The target surface this binder covers is made of two exposed stretches of chain, a strand and a loop, with a small greasy patch beside them. The target is a HicB family antitoxin of a type II toxin-antitoxin system, from Methanomicrobiales; the sequence shown may be one domain of it. Structures and outcomes here are all computed, not measured, so real binding could differ from what the models predict.

Target sequence: MIADLAVSIVIYRSGGGFLAVCPEFGCEATGGSPEDAREGALAAVRRRLDAVSAEGRLEEVLARAGFVVDGGQLRAERRPIRIDEAILPVPF

Starting binder sequence: RRPRIIIDVDARDPDDIDVRVYARGGDIEIRADVERFEENGFLFVSIEVYDEDDDLLIIYSRPFGRR

Computed backbone of the complex, before any changes:
């Protein structure tokens, strides 16, 4: 199957470089620039999708991430609307 | 102290998206640059948030539509 998939990316400063996260698939990568980190996170998504496809689980994994096949295209059933950095007490 | 950052995107109308960025719990002022772009037939919005020294705090990019 070949279809375009649009995902979200969140990028943080991390350890003198950058960390990019794709929340739809829980994939991430680091890089020396925001662009390099973004490219790495997208490559990690691709690798995961290729692996689950080889296992015959691609549609299941896409559906869990909120994507369904519609008319030969992938359609998102949900999109993120908020980034919210919240406070959580942690017992130590 | 780095504030907590909240980014809200209302993209129910792809011709009129509304992006709001808030800071909580700190005394550092922030600013945000919002950019819209198209890639492979998808519409995206990217929000870059900086502190008052122009140091990048977070980037959030998401799709919001299709052409």
């Amino acid at each position: 199957m070949i279809a375009d998939l649009a995902v979200s990316i969140v990028i943080y400063r991390s350890g003198g470089g950058f960390l990019a996260v794709c929340p739809e698939f829980g994939c991430e990568a680091t890089g020396g620039s925001p662009e390099d980190a973004r490219e790495g996170a997208l490559a990690a998504v691709r690798r995961r999708l290729d692996a689950v496809s080889a296992e015959g689980r691609l549609e299941e994994v896409l559906a869990r991430a909120g994507f369904v096949v519609d008319g030969g295209q992938l359609r998102a059933e949900r999109r993120p609307i908020r980034i919210d950095e919240a406070i959580l007490p942690v017992p130590f | 102290r780095r504030p907590r950052i909240i980014i809200d995107v209302d993209a129910r109308d792809p011709d009129d998206i509304d992006v709001r960025v808030y800071a909580r719990g700190g005394d550092i002022e922030i600013r945000a640059d919002v950019e819209r772009f198209e890639e492979n037939g998808f519409l995206f919005v990217s929000i870059e948030v900086y502190d008052e020294d122009d140091d990048l705090l977070i980037i959030y990019s998401r799709p919001f539509g299709r052409r």

In the starting model, strand 1 of the binder runs along the target's loop from R79 to I87, with the backbones of I5, I7 and V9 hydrogen-bonded to those of E85, I83 and I81. Strand 5 pairs in the same way with the target's strand from I9 to R13, through S61 and I59. Binder residues F42 and F44, on strand 4, cover target residues D4 and A6. Charged target residues (R38, R82, D84, E85) sit around this greasy core. Each variant below is made from the working design, meaning the best design so far.

## Variant 1: P3Y

With the P3Y mutation in place, the binder is predicted to bind the target far more loosely, so the starting design remains the working design. Position 3 lies in the loop before strand 1. P3 only grazes the target's E85, and Y3 does no more. Nearby, the binder's R1 even gains a salt bridge with E85. The contacts do not explain so large a loss.

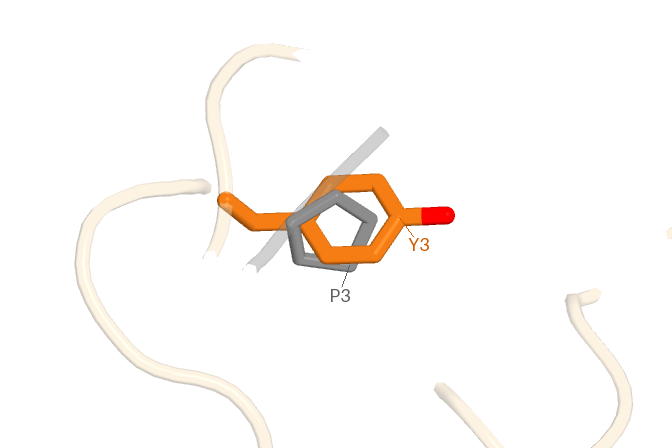
Close-up of the P3Y mutation, with the old side chain in gray and the new one in orange; the target's residues are drawn in blue where close enough, and here none is. The close-ups each come from a single predicted structure, whose polar contacts are dashed; the description keeps to bonds found in a majority of the models.

## Variant 2: Y60V

Predicted binding after Y60V is much weaker, and the mutation is dropped. Y60 sits on strand 5, where its ring rests on the target's V10, P80 and I83 and its side chain hydrogen-bonds to the backbone of P80. V60 still touches V10 and I83 but loses P80 altogether, while the binder's F42 picks up a contact with L5. The likely reason is size: valine is much smaller than tyrosine and covers less of the target.

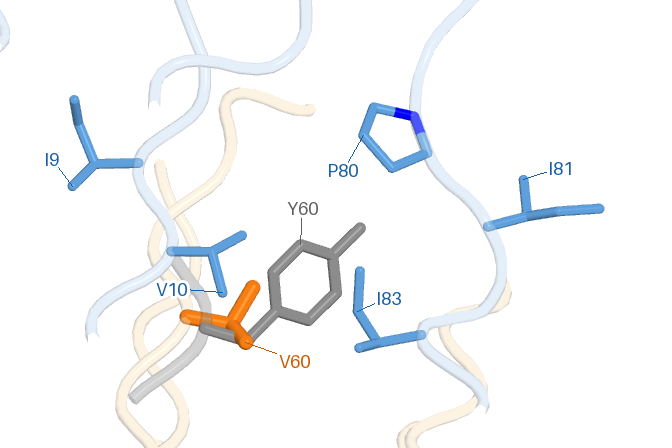
Close-up of the Y60V mutation, with target residues I9, V10, P80, I81 and I83.

## Variant 3: I6V

The I6V variant is predicted to associate with the target more readily than the working design, and it takes over that role. On strand 1, I6 lies against the target's R82 and D84; V6 keeps only R82. The binder's R24, on strand 2, now forms a salt bridge with D84, though it also comes near the like-charged R82. R4 gives up its contact with A86. The new pairing of opposite charges at D84 probably helps.

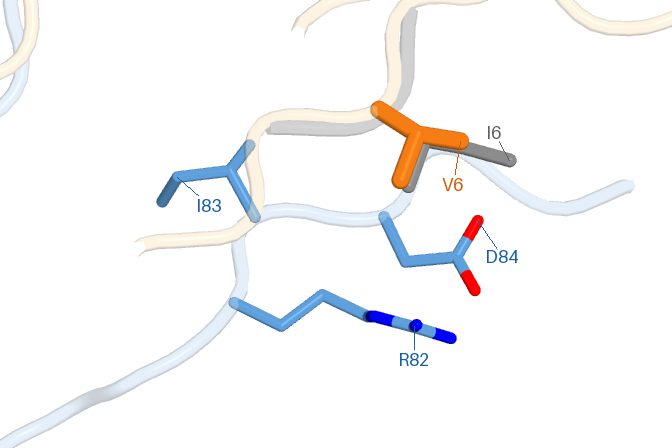
Close-up of the I6V mutation, with target residues R82, I83 and D84.

## Variant 4: P63R

Predicted affinity after P63R stands far below that of the working design, which stays as it is, with V6. P63, near the end of strand 5, nestles against the target's A6, V7 and R79. The model cannot place R63 with confidence, so its new contacts are unknown. One plausible reason is charge: arginine brings a positive group to a spot that already borders the target's R79.

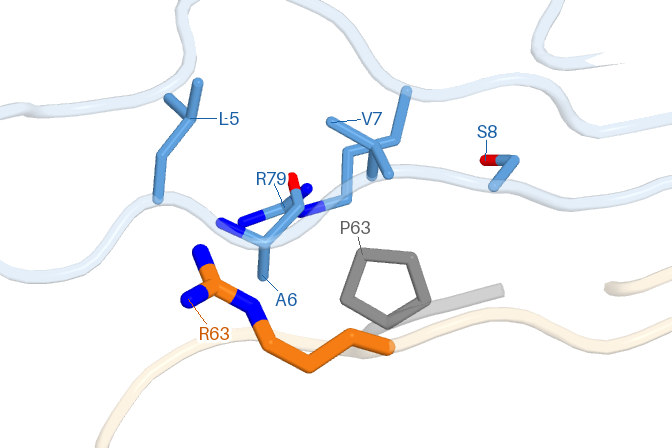
Close-up of the P63R mutation, with the variant laid onto the earlier design's pose and target residues L5, A6, V7, S8 and R79.

## Variant 5: S61E/R62P

With S61E/R62P in place, the binder is predicted to bind the target more tightly, and both mutations are carried forward. These neighbors sit on strand 5. E61 keeps the backbone pairing with the target's I9 and adds a salt bridge with R38. R62 had hydrogen-bonded through its side chain to the backbone of P80, but close to the like-charged R79; P62 simply rests on P80. P63 exchanges R79 for S8, and I7 and Y60 lose their contacts with I83 and P80 respectively. Better charge matching is a likely reason, but the two mutations came together and cannot be credited separately.

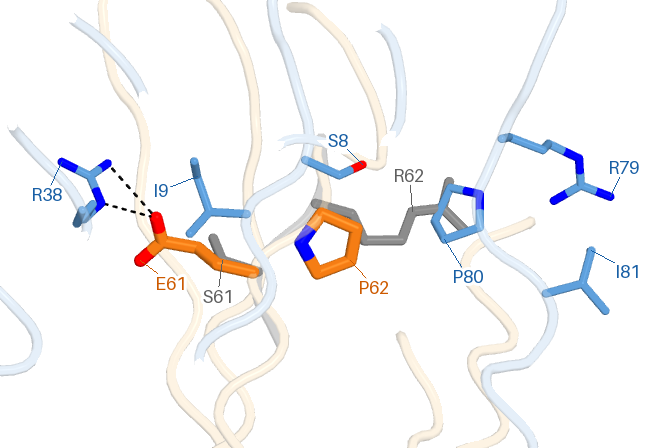
Close-up of the S61E and R62P mutations, with target residues S8, I9, R38, R79, P80 and I81.

## Variant 6: L56P/E61F

Predicted binding after L56P/E61F is much weaker, so L56 and E61 stay. L56, in the loop before strand 5, makes a backbone hydrogen bond to the target's R13; P56 loses it and leans on F18 instead. F61 keeps the backbone pairing with I9 and covers I9 and I11, but its salt bridge with R38 is gone. R66 gains a salt bridge with D4, while R4 loses its side-chain hydrogen bond to the backbone of E85. Losing the charge pair at R38 may contribute, though the two mutations cannot be told apart.

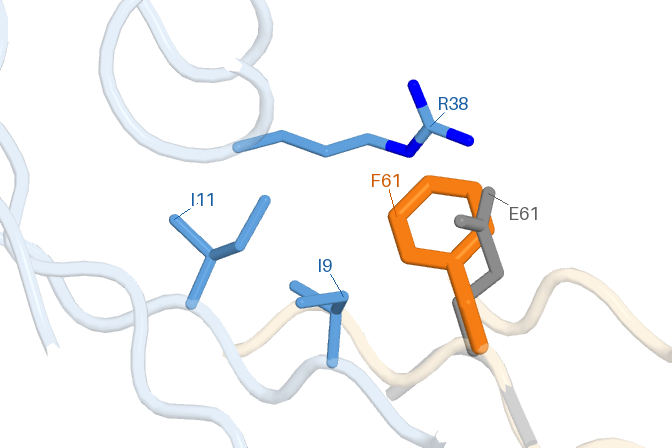
Close-up of the E61F mutation, with target residues I9, I11 and R38.

## Variant 7: F44L

The F44L variant is predicted to associate less readily with the target than the working design, which is kept. F44, on strand 4, lays its ring on the target's A6. L44 holds no steady contact. Elsewhere E61 settles against R38, and R4 loses its hydrogen bond to the backbone of E85. Leucine is greasy too, so the likely shortfall is the size and flatness of the aromatic ring.

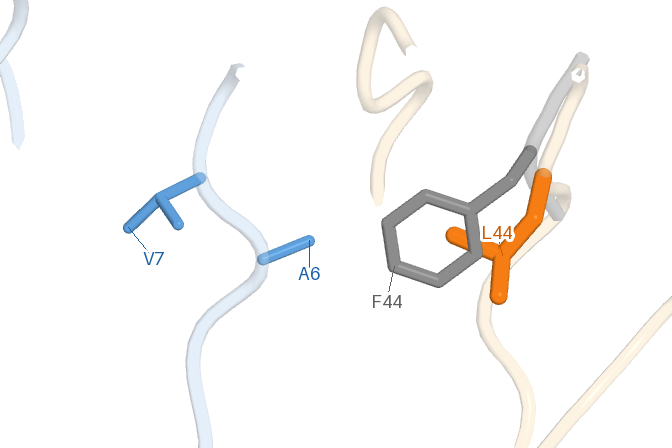
Close-up of the F44L mutation, with target residues A6 and V7.

## Variant 8: R24K/I58T

Predicted affinity after R24K/I58T stands far below that of the working design, and neither mutation is kept. On strand 2, K24 preserves the salt bridge with the target's D84 and no longer crowds R82. On strand 5, I58 had covered V10 and Y12; T58 gives up that greasy contact for a side-chain hydrogen bond to the backbone of I11. R4 also loses its bond to E85. Putting a polar side chain on a greasy patch is a plausible cause, but the pair was made together.

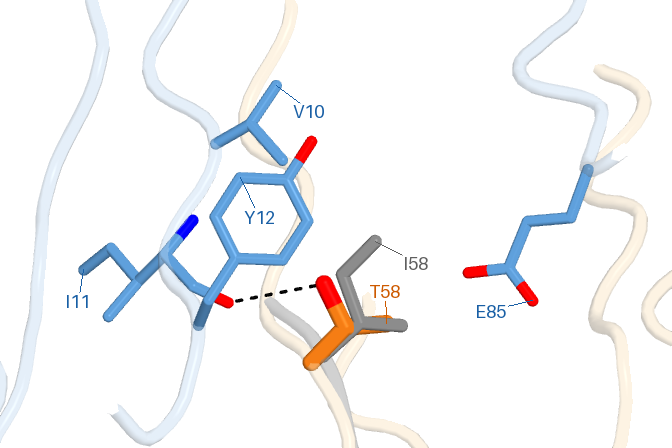
Close-up of the I58T mutation, with target residues V10, I11, Y12 and E85.

## Variant 9: R2F

With R2F in place, the binder is predicted to bind far more loosely, and R2 is retained. R2 lies in the loop leading into strand 1 and forms a salt bridge with the target's E85. F2 finds no lasting contact, and the neighboring R4 loses its hydrogen bond to the backbone of the same residue. The simplest inference is charge: phenylalanine cannot pair with an acidic side chain.

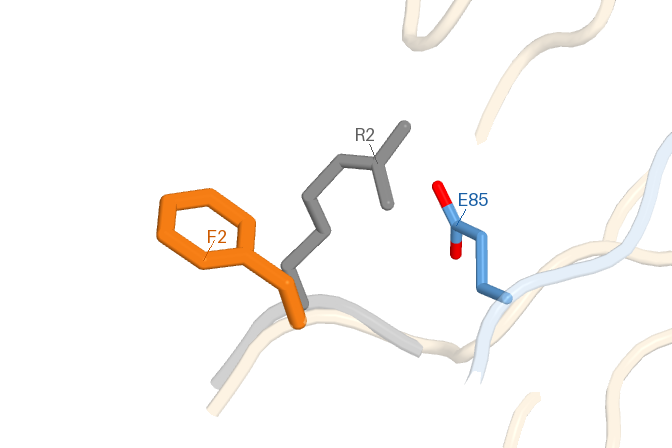
Close-up of the R2F mutation, with target residue E85.

## Variant 10: F42L/F44V

Predicted binding after F42L/F44V is much weaker, and both phenylalanines stay. These strand 4 residues cover the target's D4, L5 and A6. L42 keeps D4 and A6 but misses L5, and V44 does little more than graze R38. There are gains elsewhere: Y22 hydrogen-bonds to R82, E61 lies against R38, and P63 takes over the contact with P80 that P62 gives up. Less aromatic cover over the patch probably outweighs them, though the share of each mutation is unknown.

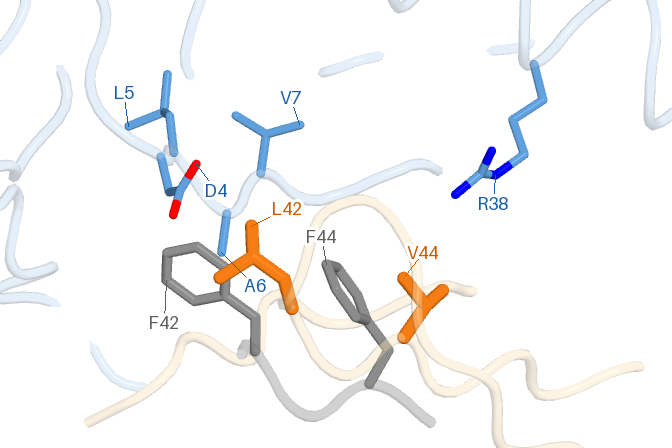
Close-up of the F42L and F44V mutations, with target residues D4, L5, A6, V7 and R38.

## Variant 11: F44M/E61D

The F44M/E61D variant is predicted to associate far less readily than the working design, which is unchanged. D61 reproduces what E61 does, pairing its backbone with the target's I9 and forming a salt bridge with R38. M44 loses the contact F44 has with A6. The visible damage is therefore at position 44, where a flexible chain replaces a ring, but the shorter acid at 61 cannot be cleared of blame.

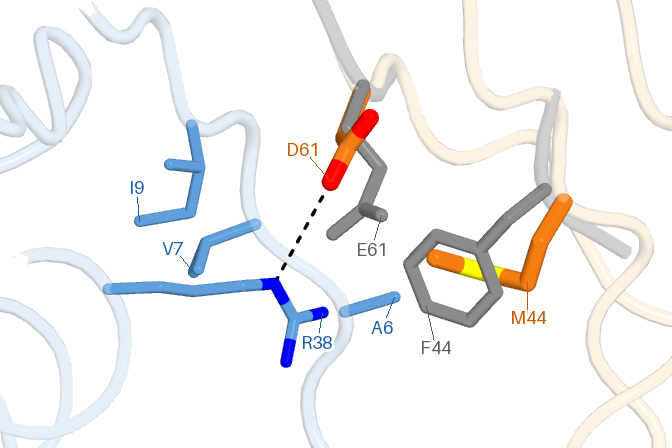
Close-up of the F44M and E61D mutations, with target residues A6, V7, I9 and R38.

## Variant 12: L56P/E61P

Predicted affinity after L56P/E61P stands far below that of the working design, so L56 and E61 remain. In the working design, L56 makes its backbone hydrogen bond to the target's R13, while E61 pairs with I9 and bridges to R38. Neither new proline is placed confidently, so the contacts cannot show what went wrong. What is certain is that proline carries no charge to offer R38.

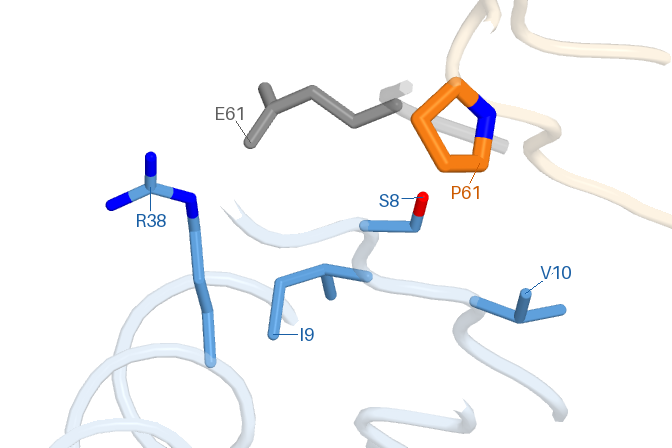
Close-up of the E61P mutation, with the variant laid onto the earlier design's pose and target residues S8, I9, V10 and R38.

## Variant 13: Y60F

With Y60F in place, the binder is predicted to bind the target about as before, and Y60 is kept. In the working design Y60 rests on the target's V10 and I83. F60 covers both and P80 as well, while P62 loses its own hold on P80 and I7 gains a contact with I83. Since only the hydroxyl is removed, the ring appears to do most of the work here, which fits the heavy predicted loss with valine.

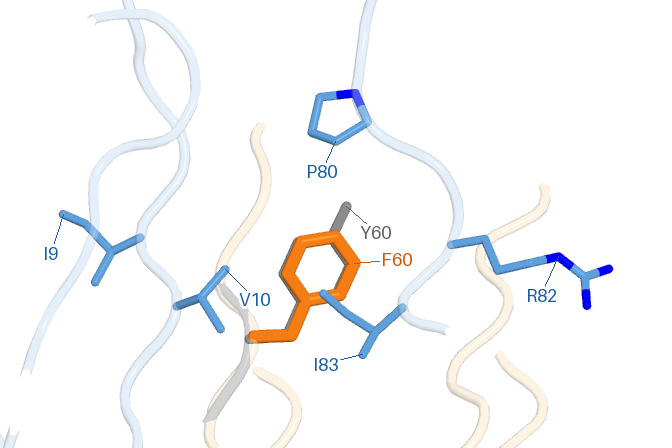
Close-up of the Y60F mutation, with target residues I9, V10, P80, R82 and I83.

## Variant 14: L56F/L57K

Predicted binding after L56F/L57K is much weaker, and neither mutation is carried forward. F56 loses the backbone hydrogen bond to the target's R13 and is left grazing that residue. L57, at the start of strand 5, had only brushed I11; K57 brushes I11, Y12 and R13 without settling on any. Bringing a positive lysine toward the positive R13 may hurt, but the two changes cannot be separated.

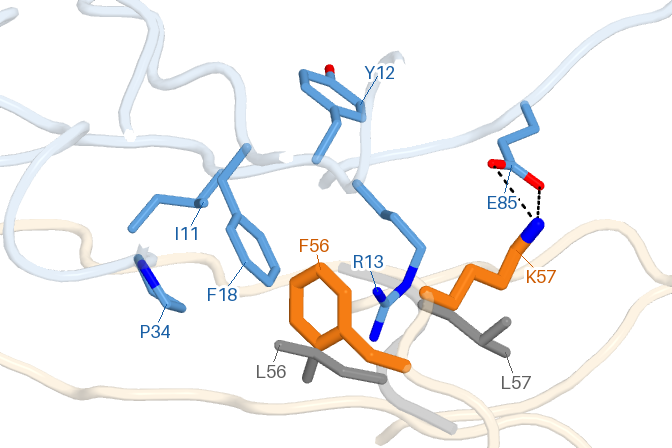
Close-up of the L56F and L57K mutations, with target residues I11, Y12, R13, F18, P34 and E85.

## Variant 15: R4F

The R4F variant is predicted to associate far less readily than the working design, and R4 stays. On strand 1, R4 lies along the target's E85 and I87, and its side chain hydrogen-bonds to the backbone of E85. F4 keeps the packing against both residues but cannot make the hydrogen bond. Greasy contact alone is seemingly not enough here; a positive, polar side chain suits the neighborhood of E85 better.

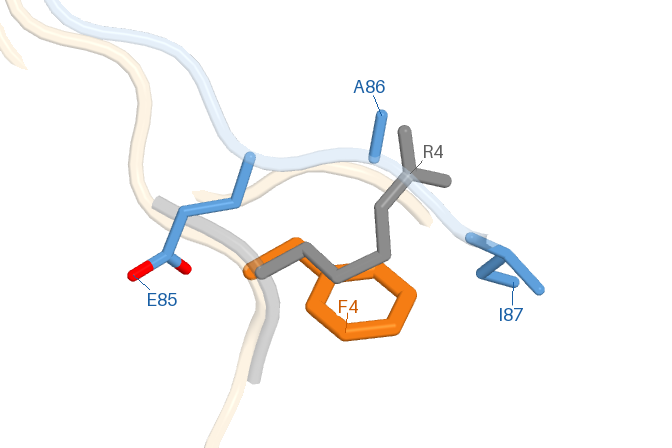
Close-up of the R4F mutation, with target residues E85, A86 and I87.

## Variant 16: I58F

Predicted affinity after I58F stands below that of the working design, which keeps I58. On strand 5, I58 touches the target's V10 and Y12; F58 holds on to Y12 alone. I7 gains a contact with I83, and Y22 a hydrogen bond to R82, without making up the difference. The bulkier ring probably fits this spot less well than isoleucine.

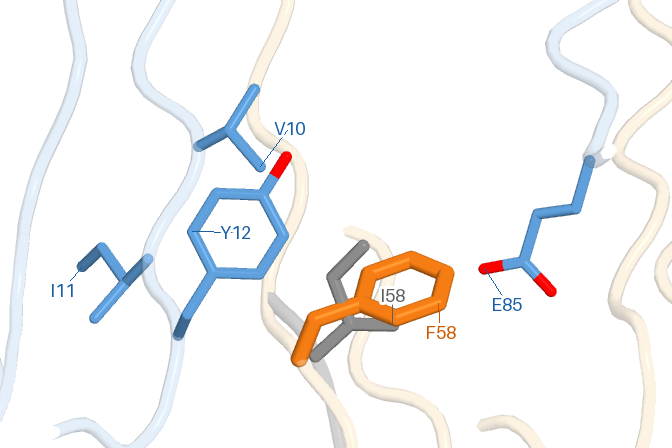
Close-up of the I58F mutation, with target residues V10, I11, Y12 and E85.

## Variant 17: I5Y

With I5Y in place, the binder is predicted to bind more loosely, and I5 is retained. I5 serves the interface through its backbone, which hydrogen-bonds to the target's E85 from strand 1. Y5 loses that bonding and rests its side chain on E85 instead, while I7 gains a contact with I83. The larger side chain has probably disturbed the pairing of the two chains.

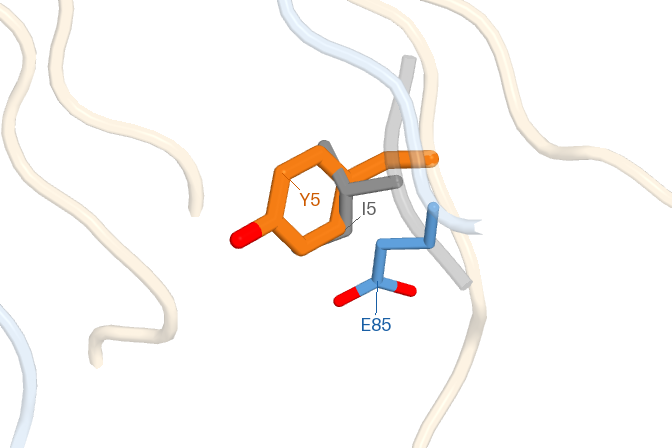
Close-up of the I5Y mutation, with target residue E85.

## Variant 18: P62L

Predicted binding after P62L is stronger, and L62 joins V6 and E61 in the working design. On strand 5, P62 touches only the target's P80; L62 covers P80 and I83 together. Y22 also gains a hydrogen bond to R82, though the same bond appears in variants predicted to be weaker. The likelier reason is the larger greasy side chain, which covers more of a greasy spot.

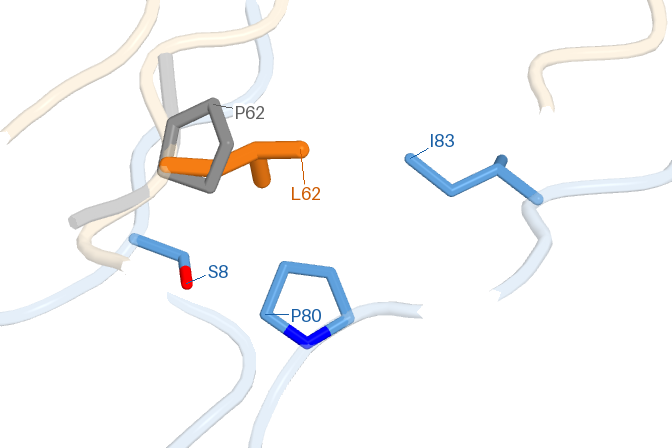
Close-up of the P62L mutation, with target residues S8, P80 and I83.

## Variant 19: F42Y

The F42Y variant is predicted to associate about as readily as the working design, and F42 is kept. Y42 still covers the target's D4, L5 and A6, and adds hydrogen bonds to D4, both to its side chain and to its backbone. N40 also reaches D4. These extra polar contacts bring no predicted gain, which suggests that the ring, present in both versions, matters most.

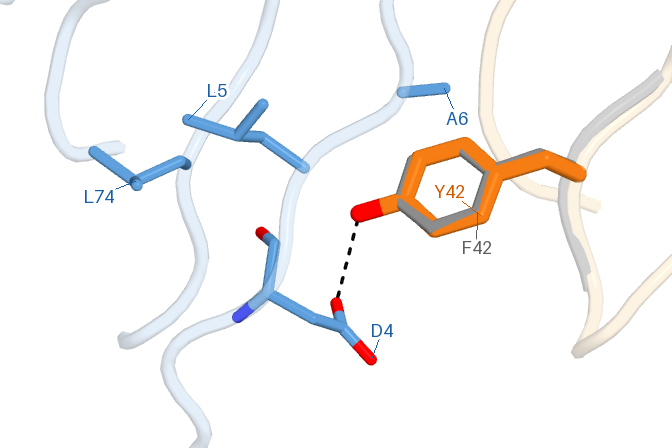
Close-up of the F42Y mutation, with target residues D4, L5, A6 and L74.

## The best design

The best design overall is the one reached with P62L. It differs from the start by I6V, S61E and R62L, and is predicted to bind far more tightly.

Final binder sequence: RRPRIVIDVDARDPDDIDVRVYARGGDIEIRADVERFEENGFLFVSIEVYDEDDDLLIIYELPFGRR

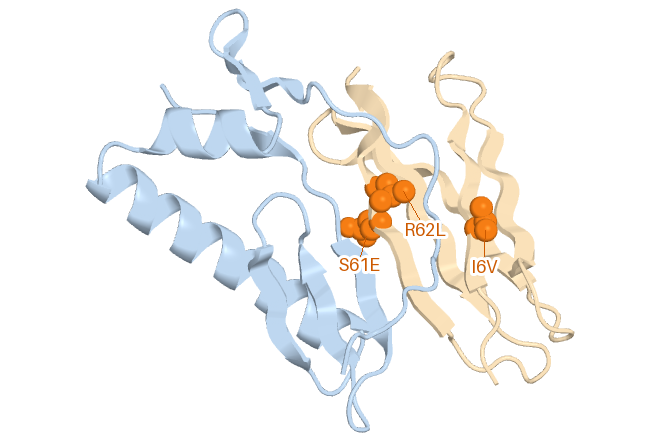
The whole final complex, with the target in pale blue, the binder in pale orange, and the side chains that differ from the start as orange spheres.

## What this target wants from a binder

The predictions favor a binder that pairs one strand with the target's I9 and I11 and another with its loop from I81 to E85. I5 should stay modest in size, since tyrosine there costs the backbone bonding to E85.

Around E85, positive side chains are favored: R2 and R4 both lose badly to phenylalanine. R24 can pair with D84, and an acid at 61 can reach R38, though no variant tests E61 alone.

Over the greasy patches, shape matters. Position 60 wants an aromatic ring, with or without the hydroxyl. Position 44 wants phenylalanine; leucine is weaker alone, and valine and methionine fail in company with other mutations. Position 42 accepts phenylalanine or tyrosine, while leucine was tried only alongside F44V. Position 58 prefers isoleucine to phenylalanine, and threonine fares badly in a pair. Position 62 favors leucine over proline, and position 63 favors proline over arginine.

What to avoid is extra positive charge near R79, polar groups in place of greasy cover, and changes at L56, which fail each time but always with a partner. P3 is also best left alone, for reasons the contacts do not reveal.